Scientist: The target is large ribosomal RNA subunit accumulation protein YceD, from Gammaproteobacteria.

Its sequence is: MSVTLPSSVDAWREVRARRSFQGQLPLSAFKRLCEVLASPEGDVAYELDFGKDDILGISYVAVRAKVSPTLICQRSLEPFQLPVEVDTRLGLIVDEREEASLPEGYEALLLEQDGKMDLLAAIEDELLLALPLVPVNPDYELPEEITGSDEEDVPSSPEASDNPFAALRGLIK

The starting minibinder is: GKYFIVLLFYNGKRLVYRAERELERFYISERSAKEIAEKAFREAEENGIRVTQVNVFAEDEKGRRRSFYTLRRLLEQQ

In silico complex, binder last:
């Protein structure tokens, strides 16, 4: 049973406290993420660490998450599972111009005036950005039609009565 | 509120693929949008989709563009 993750926190307060949140949530709790998945089954393991780099003066939250979502392969159109991991350090800024001051290794998170932050949505955003944009099952291989040095075999293909399928299957939305 | 990061993949002038993600962030930096576009380009190439341009936009739920970042990268490799 995962400990309940607060829905909203004051990000600056959590930075001052150097607060950590960690746990596991059902994948079905992530509604936006599930809209792009083939199944809501699974769990997300997460860790959020608020801190400050005292040398650089950067307040941050480190977001780590792991999940093995079910995606639809854009080549085969069949479901497959893909392990996904996120390890993103979000530099907390209050003005867009501050992004230029963030060193390599930080992504910007622009806070609202009240400094509040939705922790579940932050994890979900990072996972959404980490998912492949063009998912293809790495184990998918096209059948080889030609074996070795031989000519074409007797066509034992099922009837080819359907309309042609272009290489763009699963593309265009 | 909600917005969508929308990626449009082109081969020349032809749209060949579209992807989108609903995000709660109020801001996606130009650096992040560039990195997203580069990731999309690599994934398309790895999967045999010929792409010369990827556009990254932010859109609201009604399809109106809230121009958070627009990154266009035109590669003429024909």
């Amino acid at each position: 049973m995962s400990v309940t993750l607060p829905s909203s926190v004051d990000a600056w307060r959590e930075v001052r406290a150097r607060r950590s949140f960690q746990g596991q949530l059902p994948l079905s709790a992530f509604k936006r993420l599930c809209e792009v998945l083939a199944s809501p089954e699974g769990d997300v393991a997460y860790e959020l660490d608020f801190g400050k780099d005292d040398i650089l003066g950067i307040s941050y939250v480190a977001v780590r998450a792991k999940v093995s979502p079910t995606l639809i392969c854009q080549r085969s159109l069949e479901p497959f599972q893909l392990p996904v991991e996120v390890d993103t350090r979000l530099g907390l800024i209050v003005d867009e111009r501050e992004e230029a001051s963030l060193p390599e290794g930080y992504e910007a998170l622009l806070l609202e005036q009240d400094g509040k932050m939705d922790l579940l949505a932050a994890i979900e955003d990072e996972l959404l950005l980490a998912l492949p944009l063009v998912p293809v099952n790495p184990d998918y291989e096209l059948p080889e039609e030609i074996t070795g040095s031989d000519e074409e075999d007797v066509p034992s293909s099922p009837e080819a009565s359907d309309n042609p399928f272009a290489a763009l299957r699963g593309l265009i939305k | 509120g909600k917005y969508f990061i929308v990626l449009l993949f082109y081969n020349g002038k032809r749209l060949v693929y579209r992807a989108e993600r609903e995000l709660e962030r109020f801001y996606i930096s130009e650096r992040s949008a560039k990195e997203i576009a580069e990731k999309a380009f690599r994934e398309a190439e790895e999967n045999g989709i010929r792409v010369t341009q990827v556009n990254v936009f932010a859109e609201d739920e009604k399809g109106r563009r809230r121009s958070f970042y627009t990154l266009r990268r035109l590669l003429e490799q024909q």

All structures and binding outcomes here are computed, not measured. What happens with Y17P, in the binder's second strand?

Colleague: Computed binding goes down sharply. The tyrosine hydrogen-bonds to the backbone of target L133 and rests against V134. Proline cannot reproduce that side chain and probably disrupts the strand too, but this variant cannot be reliably placed on the target. The starting design remains the incumbent.

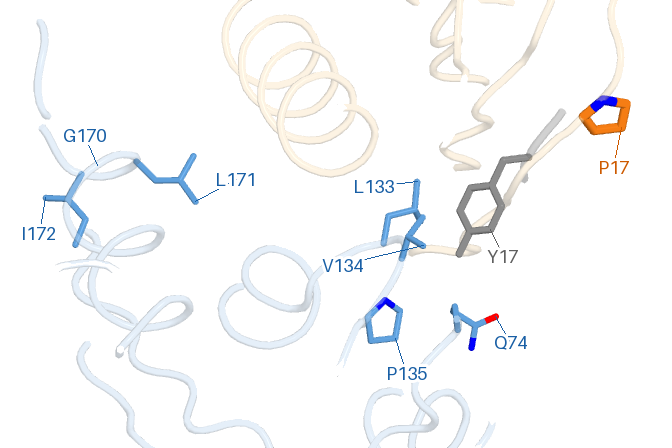
Y17P near target L133 and V134, with the old side chain gray, the new one orange and target residues blue. The close-ups each come from a single predicted structure, whose polar contacts are dashed; the description keeps to bonds found in a majority of the models.

Scientist: What about E35R, in the first helix?

Colleague: Computed binding goes up sharply. The glutamate sits near target E107, another negative charge, whereas arginine forms a salt bridge with it, and the binder shifts. Turning repulsion into attraction is the likely explanation. This variant becomes the incumbent.

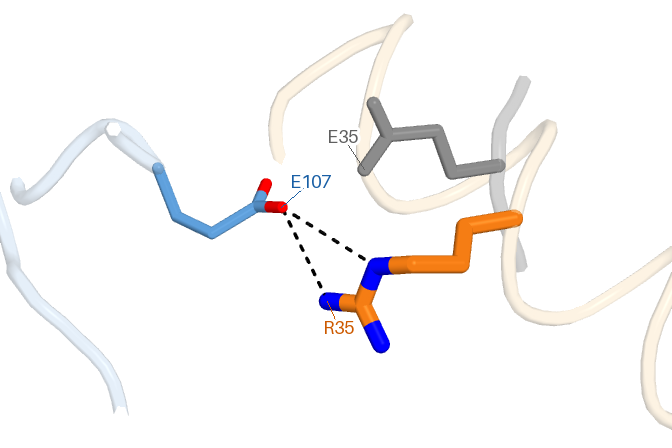
E35R beside target E107.

Scientist: With that in place, how does L8E in the first strand fare?

Colleague: The predicted effect is negative, so leucine stays. Neither residue keeps a contact with the target, yet the binder moves and its E43 loses packing against target L133 and V134. A charge here may disturb the binder's own fold.

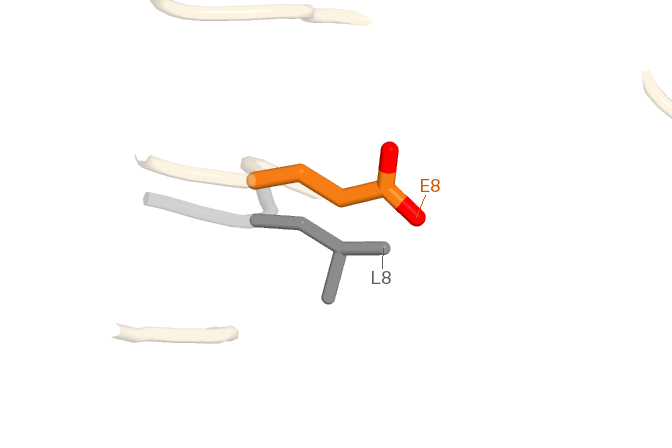
L8E, with no target residue near enough to draw.

Scientist: And R14V, in the second strand?

Colleague: It brings a large drop in computed binding and is not kept. Arginine leans on target V154, while valine finds no lasting partner. The binder repositions, and its E43 again loses packing with target L133 and V134. The cost may therefore extend beyond the substituted site.

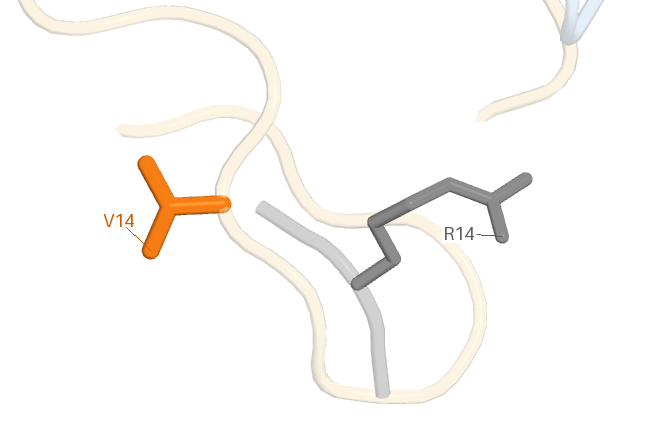
R14V, with the old binder overlaid on the new pose and no target residue in drawing range.

Scientist: What does the loop substitution E24S do?

Colleague: Computed binding rises, giving a new incumbent. Glutamate lies against target A121 and bonds through its backbone to target D125. Serine keeps that bond and adds a side-chain hydrogen bond to D125, so a small hydroxyl seems to suit this acidic neighbour. As the pose adjusts, binder Y17 bonds to target Q74 and binder I28 meets target L129.

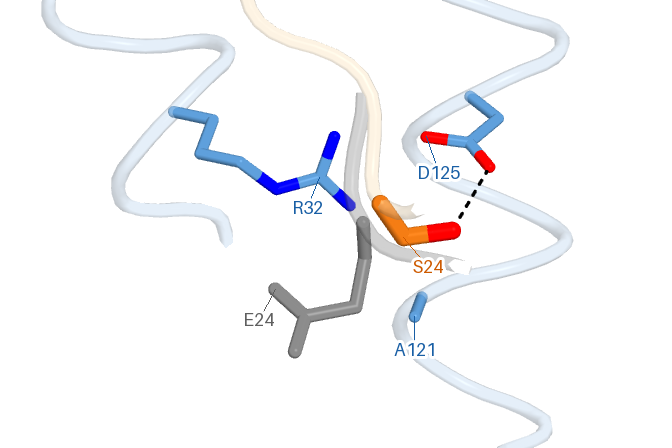
E24S with target R32, A121 and D125.

Scientist: Suppose a round combines F9K in the first strand with R25Y in the loop?

Colleague: The predicted effect is strongly negative, and neither is carried forward. Lysine loses the phenylalanine's packing against target V134. Tyrosine settles against target L109, M117 and nearby residues, but gives up the arginine's salt bridge to target E112. In the altered pose, binder S24 also loses its side-chain bond to target D125. The new packing apparently fails to compensate, though the blame cannot be assigned to either substitution alone.

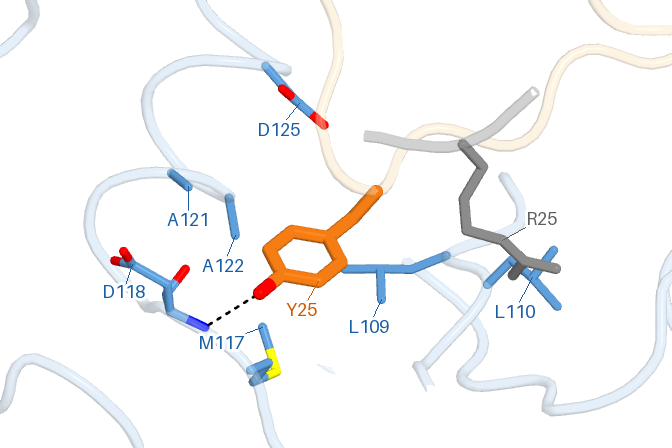
R25Y among target L109, L110, M117 and D125, with the old binder overlaid on the new pose.

Scientist: How about A19V in the second strand together with S32R in the first helix?

Colleague: Computed binding goes up, and both join the incumbent. Valine, like alanine, touches target L133. At binder position 32, a hydrogen bond to target E107 gives way to salt bridges with E107 and E126, plus packing against L129. The pose changes too, bringing binder I5 against target L129. Charge pairing plausibly helps, but this round does not separate the substitutions.

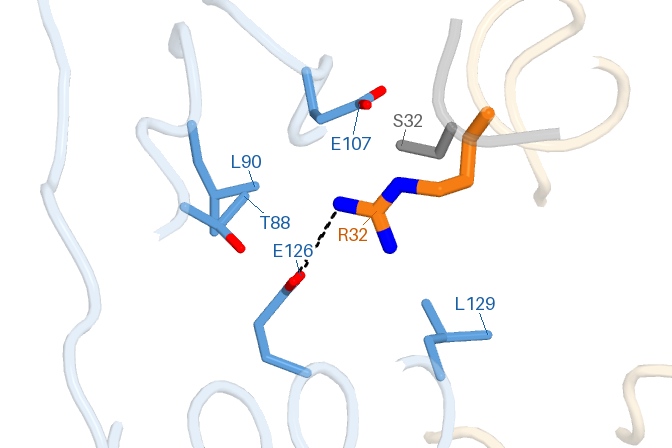
Binder S32R near target E107, E126 and L129.

Scientist: What comes of I5F, in the first strand?

Colleague: Computed binding is essentially unchanged, so isoleucine stays. Both side chains rest on target L129, suggesting that either hydrophobic shape serves. Elsewhere, binder Y17 gains contact with target Q74, while binder R31 and K39 lose some bonding to the target backbone.

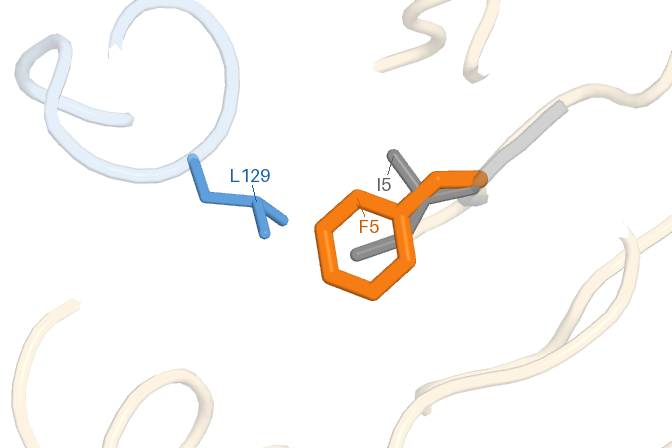
I5F beside target L129.

Scientist: And reversing a charge in the first helix, with E43K?

Colleague: That lowers computed binding, and the incumbent stands. Glutamate fits against target P132, L133 and V134 and hydrogen-bonds to the backbone of L133 and V134. Lysine only grazes the area, and binder Y17 loses its bond to target L133. A carboxylate can accept hydrogen bonds from backbone amides and lysine cannot, which probably accounts for the difference.

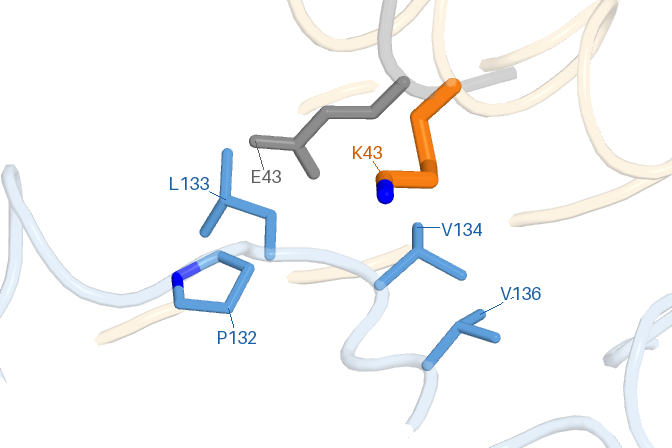
E43K alongside target P132, L133, V134 and V136.

Scientist: What about I36W, in the same helix?

Colleague: The predicted effect is about neutral, and it is not adopted. Isoleucine only brushes target L129 and L133; tryptophan presses against both and bonds to the L129 backbone. Losses elsewhere, including binder L7's contact with target L133, may cancel that gain.

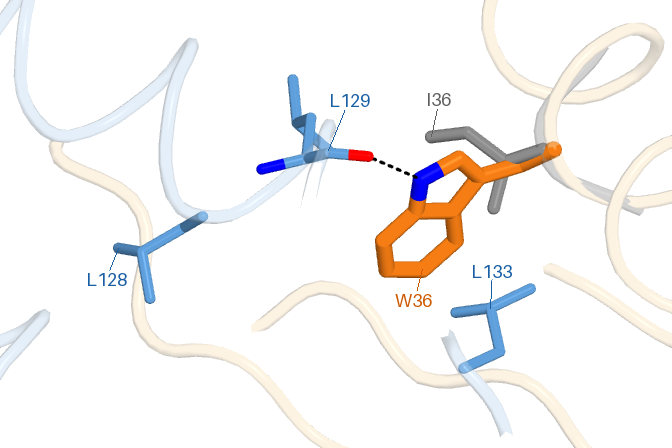
I36W with target L128, L129 and L133.

Scientist: How does K39E compare, a turn further along?

Colleague: Computed binding holds roughly level, leaving lysine in place. It hydrogen-bonds to the backbone of target L129, A130 and L131, whereas glutamate retains only the packing against L133. The contacts do not explain why losing those bonds matters so little.

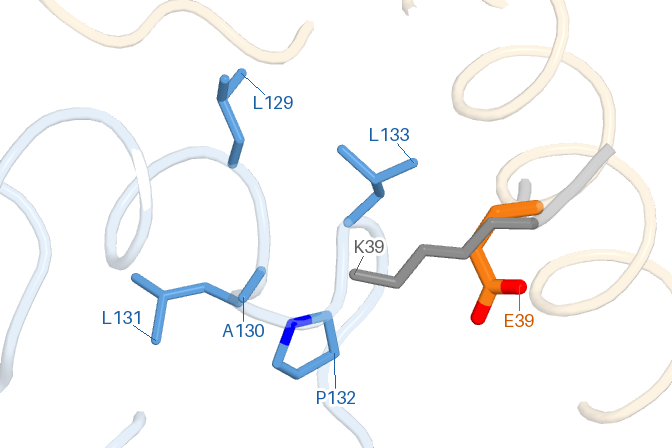
K39E beside the target stretch from L129 to L133.

Scientist: What happens with S29K, in the loop before that helix?

Colleague: Computed binding falls, so serine is retained. Serine hydrogen-bonds to target E99. Lysine trades that bond for a salt bridge to target E96, and the binder shifts. Binder R25 loses its bridge to target E112, and binder Y27 its bond to target E99. The new charge pair seems to come at the expense of the surrounding loop.

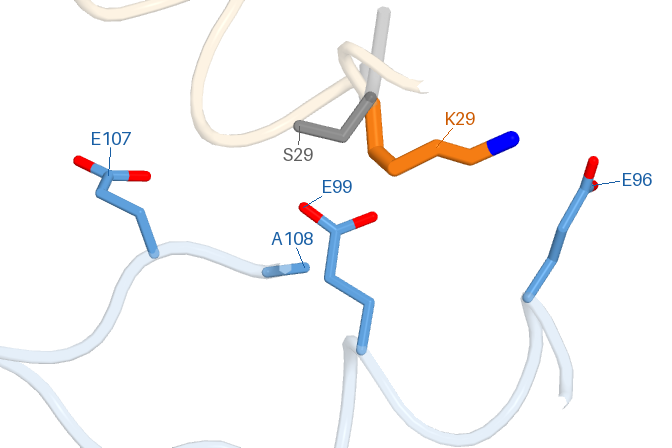
S29K near target E96 and E99.

Scientist: And S29R there, combined with Y17W in the second strand?

Colleague: The pair has a negative predicted effect and is set aside. Tryptophan lies against target L133 and V134 but lacks the tyrosine's bond to the L133 backbone. Arginine forms a salt bridge with target E99 and bonds to the backbone of E99, L102 and Y106, while binder R31 loses its bonds to target E99 and Y106. The arginines may compete, but either substitution could be responsible.

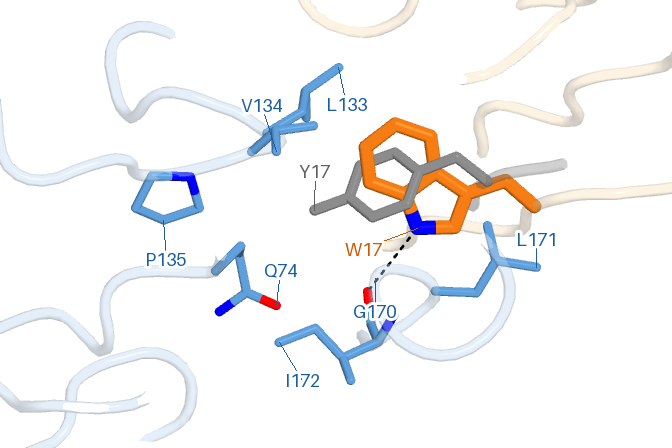
Y17W near target Q74, L133 and V134.

Scientist: What does a round with E30Q and A44V, both in the first helix, give?

Colleague: Much the same computed binding, so the incumbent holds. Binder position 30 bonds to target E99 through its backbone, which glutamine does too. At position 44, alanine and valine alike make only glancing contact with target V134. Neither side-chain change appears to engage the target much.

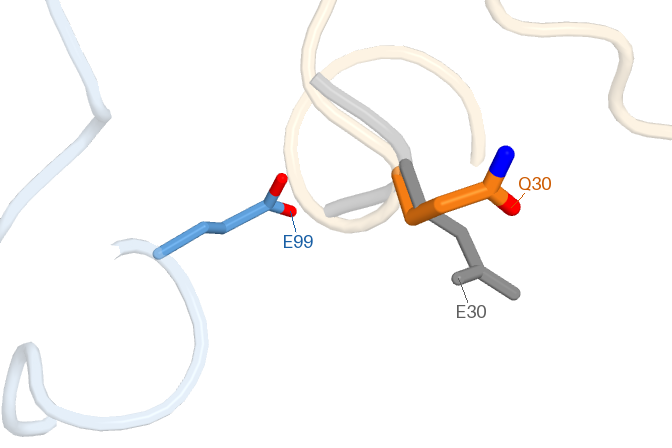
E30Q beside target E99.

Scientist: How about L23I, in the loop after the second strand?

Colleague: There is no clear predicted effect, and leucine remains. It nestles against target D125, L128 and L129, whereas isoleucine merely skims target R32 and D125. Binder A40 gains contact with target L133, but whether that offsets the loss is unclear.

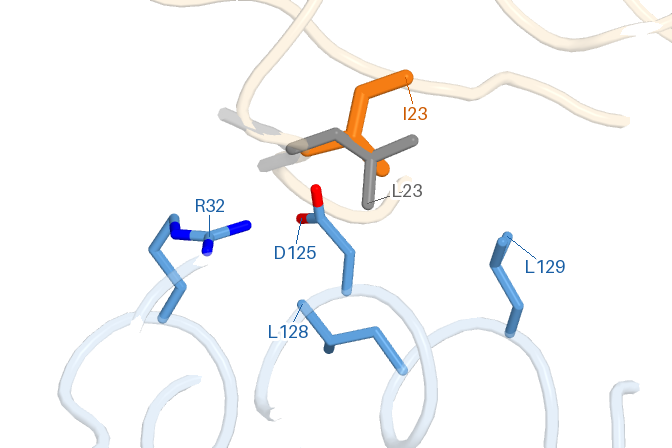
L23I with target R32, D125, L128 and L129.

Scientist: And E20F, within the second strand?

Colleague: Computed binding hardly moves. Glutamate has no consistent target partner, while phenylalanine reaches target F165 and R169. That extra contact outside the main site appears to add little, and the substitution is not kept.

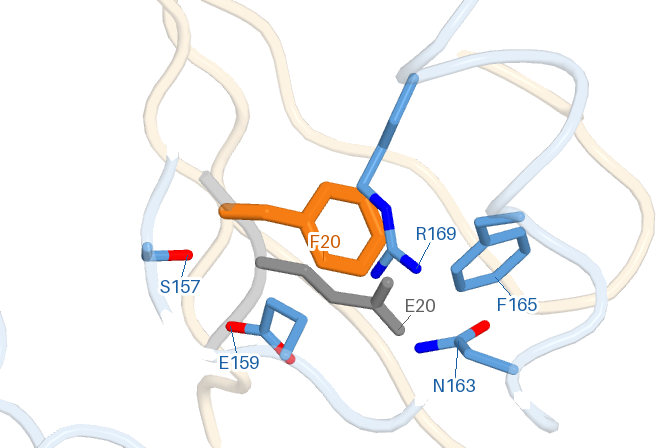
E20F near target F165 and R169.

Scientist: What does R31W do, early in the first helix?

Colleague: The predicted effect is close to nil, so arginine stays. It bonds to the backbone of target L102, P103 and Y106, while tryptophan has only a faint contact with target E99. Why so much lost contact is tolerated is not evident.

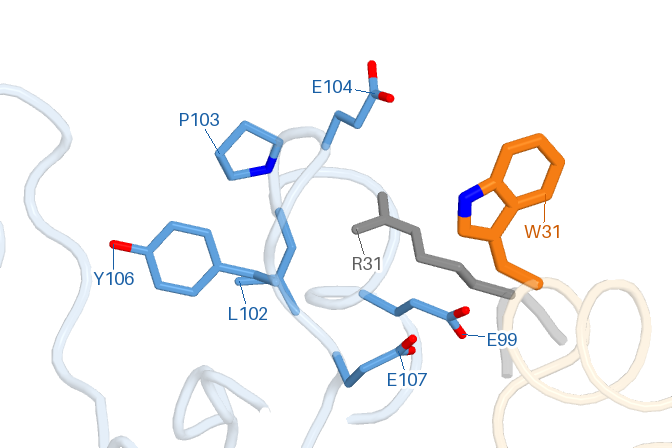
R31W among target E99, L102, P103 and Y106.

Scientist: And R32E, at the neighbouring binder position?

Colleague: Computed binding stays about where it is, and so does the incumbent. Glutamate loses the salt bridges to target E107 and E126 and sits near the negative charge of E126. Binder R25 switches its bridge from target E112 to D125, which might compensate. This result cautions against crediting S32R alone for the earlier paired gain.

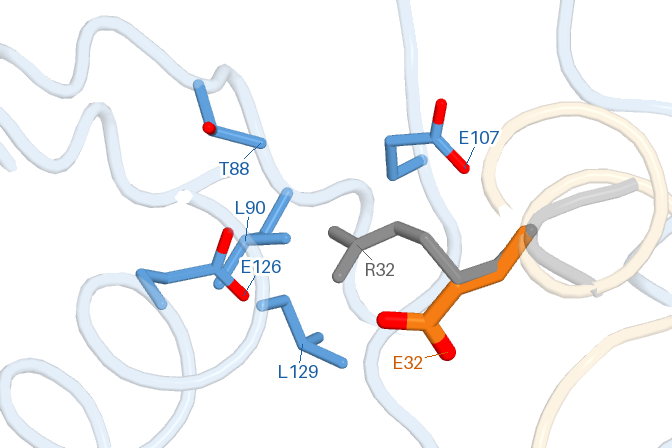
Binder R32E near target E107, E126 and L129.

Scientist: Which design ranks best overall?

Colleague: The one carrying A19V, E24S, S32R and E35R. Its computed binding is far above the start's, and its interface is predicted with confidence.

Its sequence is: GKYFIVLLFYNGKRLVYRVERELSRFYISERRAKRIAEKAFREAEENGIRVTQVNVFAEDEKGRRRSFYTLRRLLEQQ

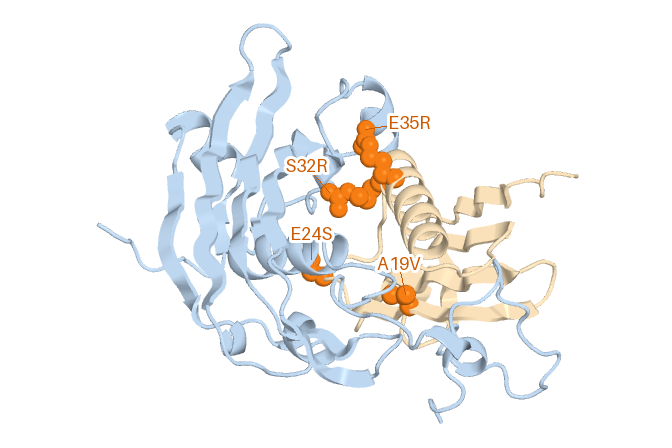
The whole final complex, with the target pale blue, the binder pale orange and side chains that differ from the start as orange spheres.

Scientist: So what does this target want from a binder?

Colleague: The predictions favor matching its acidic surface position by position. The clearest case is arginine at binder position 35, facing target E104 and E107. Small hydroxyl side chains suit binder positions 24 and 29, where they bond to target D125 and E99. Binder V19 and R32 are favored as a pair, although a positive charge at 32 seems dispensable.

Along the target loop from P132 to V134, the predictions favor backbone hydrogen bonds supplied by binder Y17 and E43, with hydrophobic packing from L7, F9 and V19. They also favor keeping binder L8 and R14, and keeping F9 and R25 rather than replacing them together. Binder positions 5, 20, 23, 30, 31, 36, 39 and 44 tolerate the substitutions tried, without a predicted gain.

In the binder, they argue against proline at 17, glutamate at 8, 24 or 35, valine at 14, lysine at 43, and lysine or possibly arginine at 29, even where that creates a new salt bridge.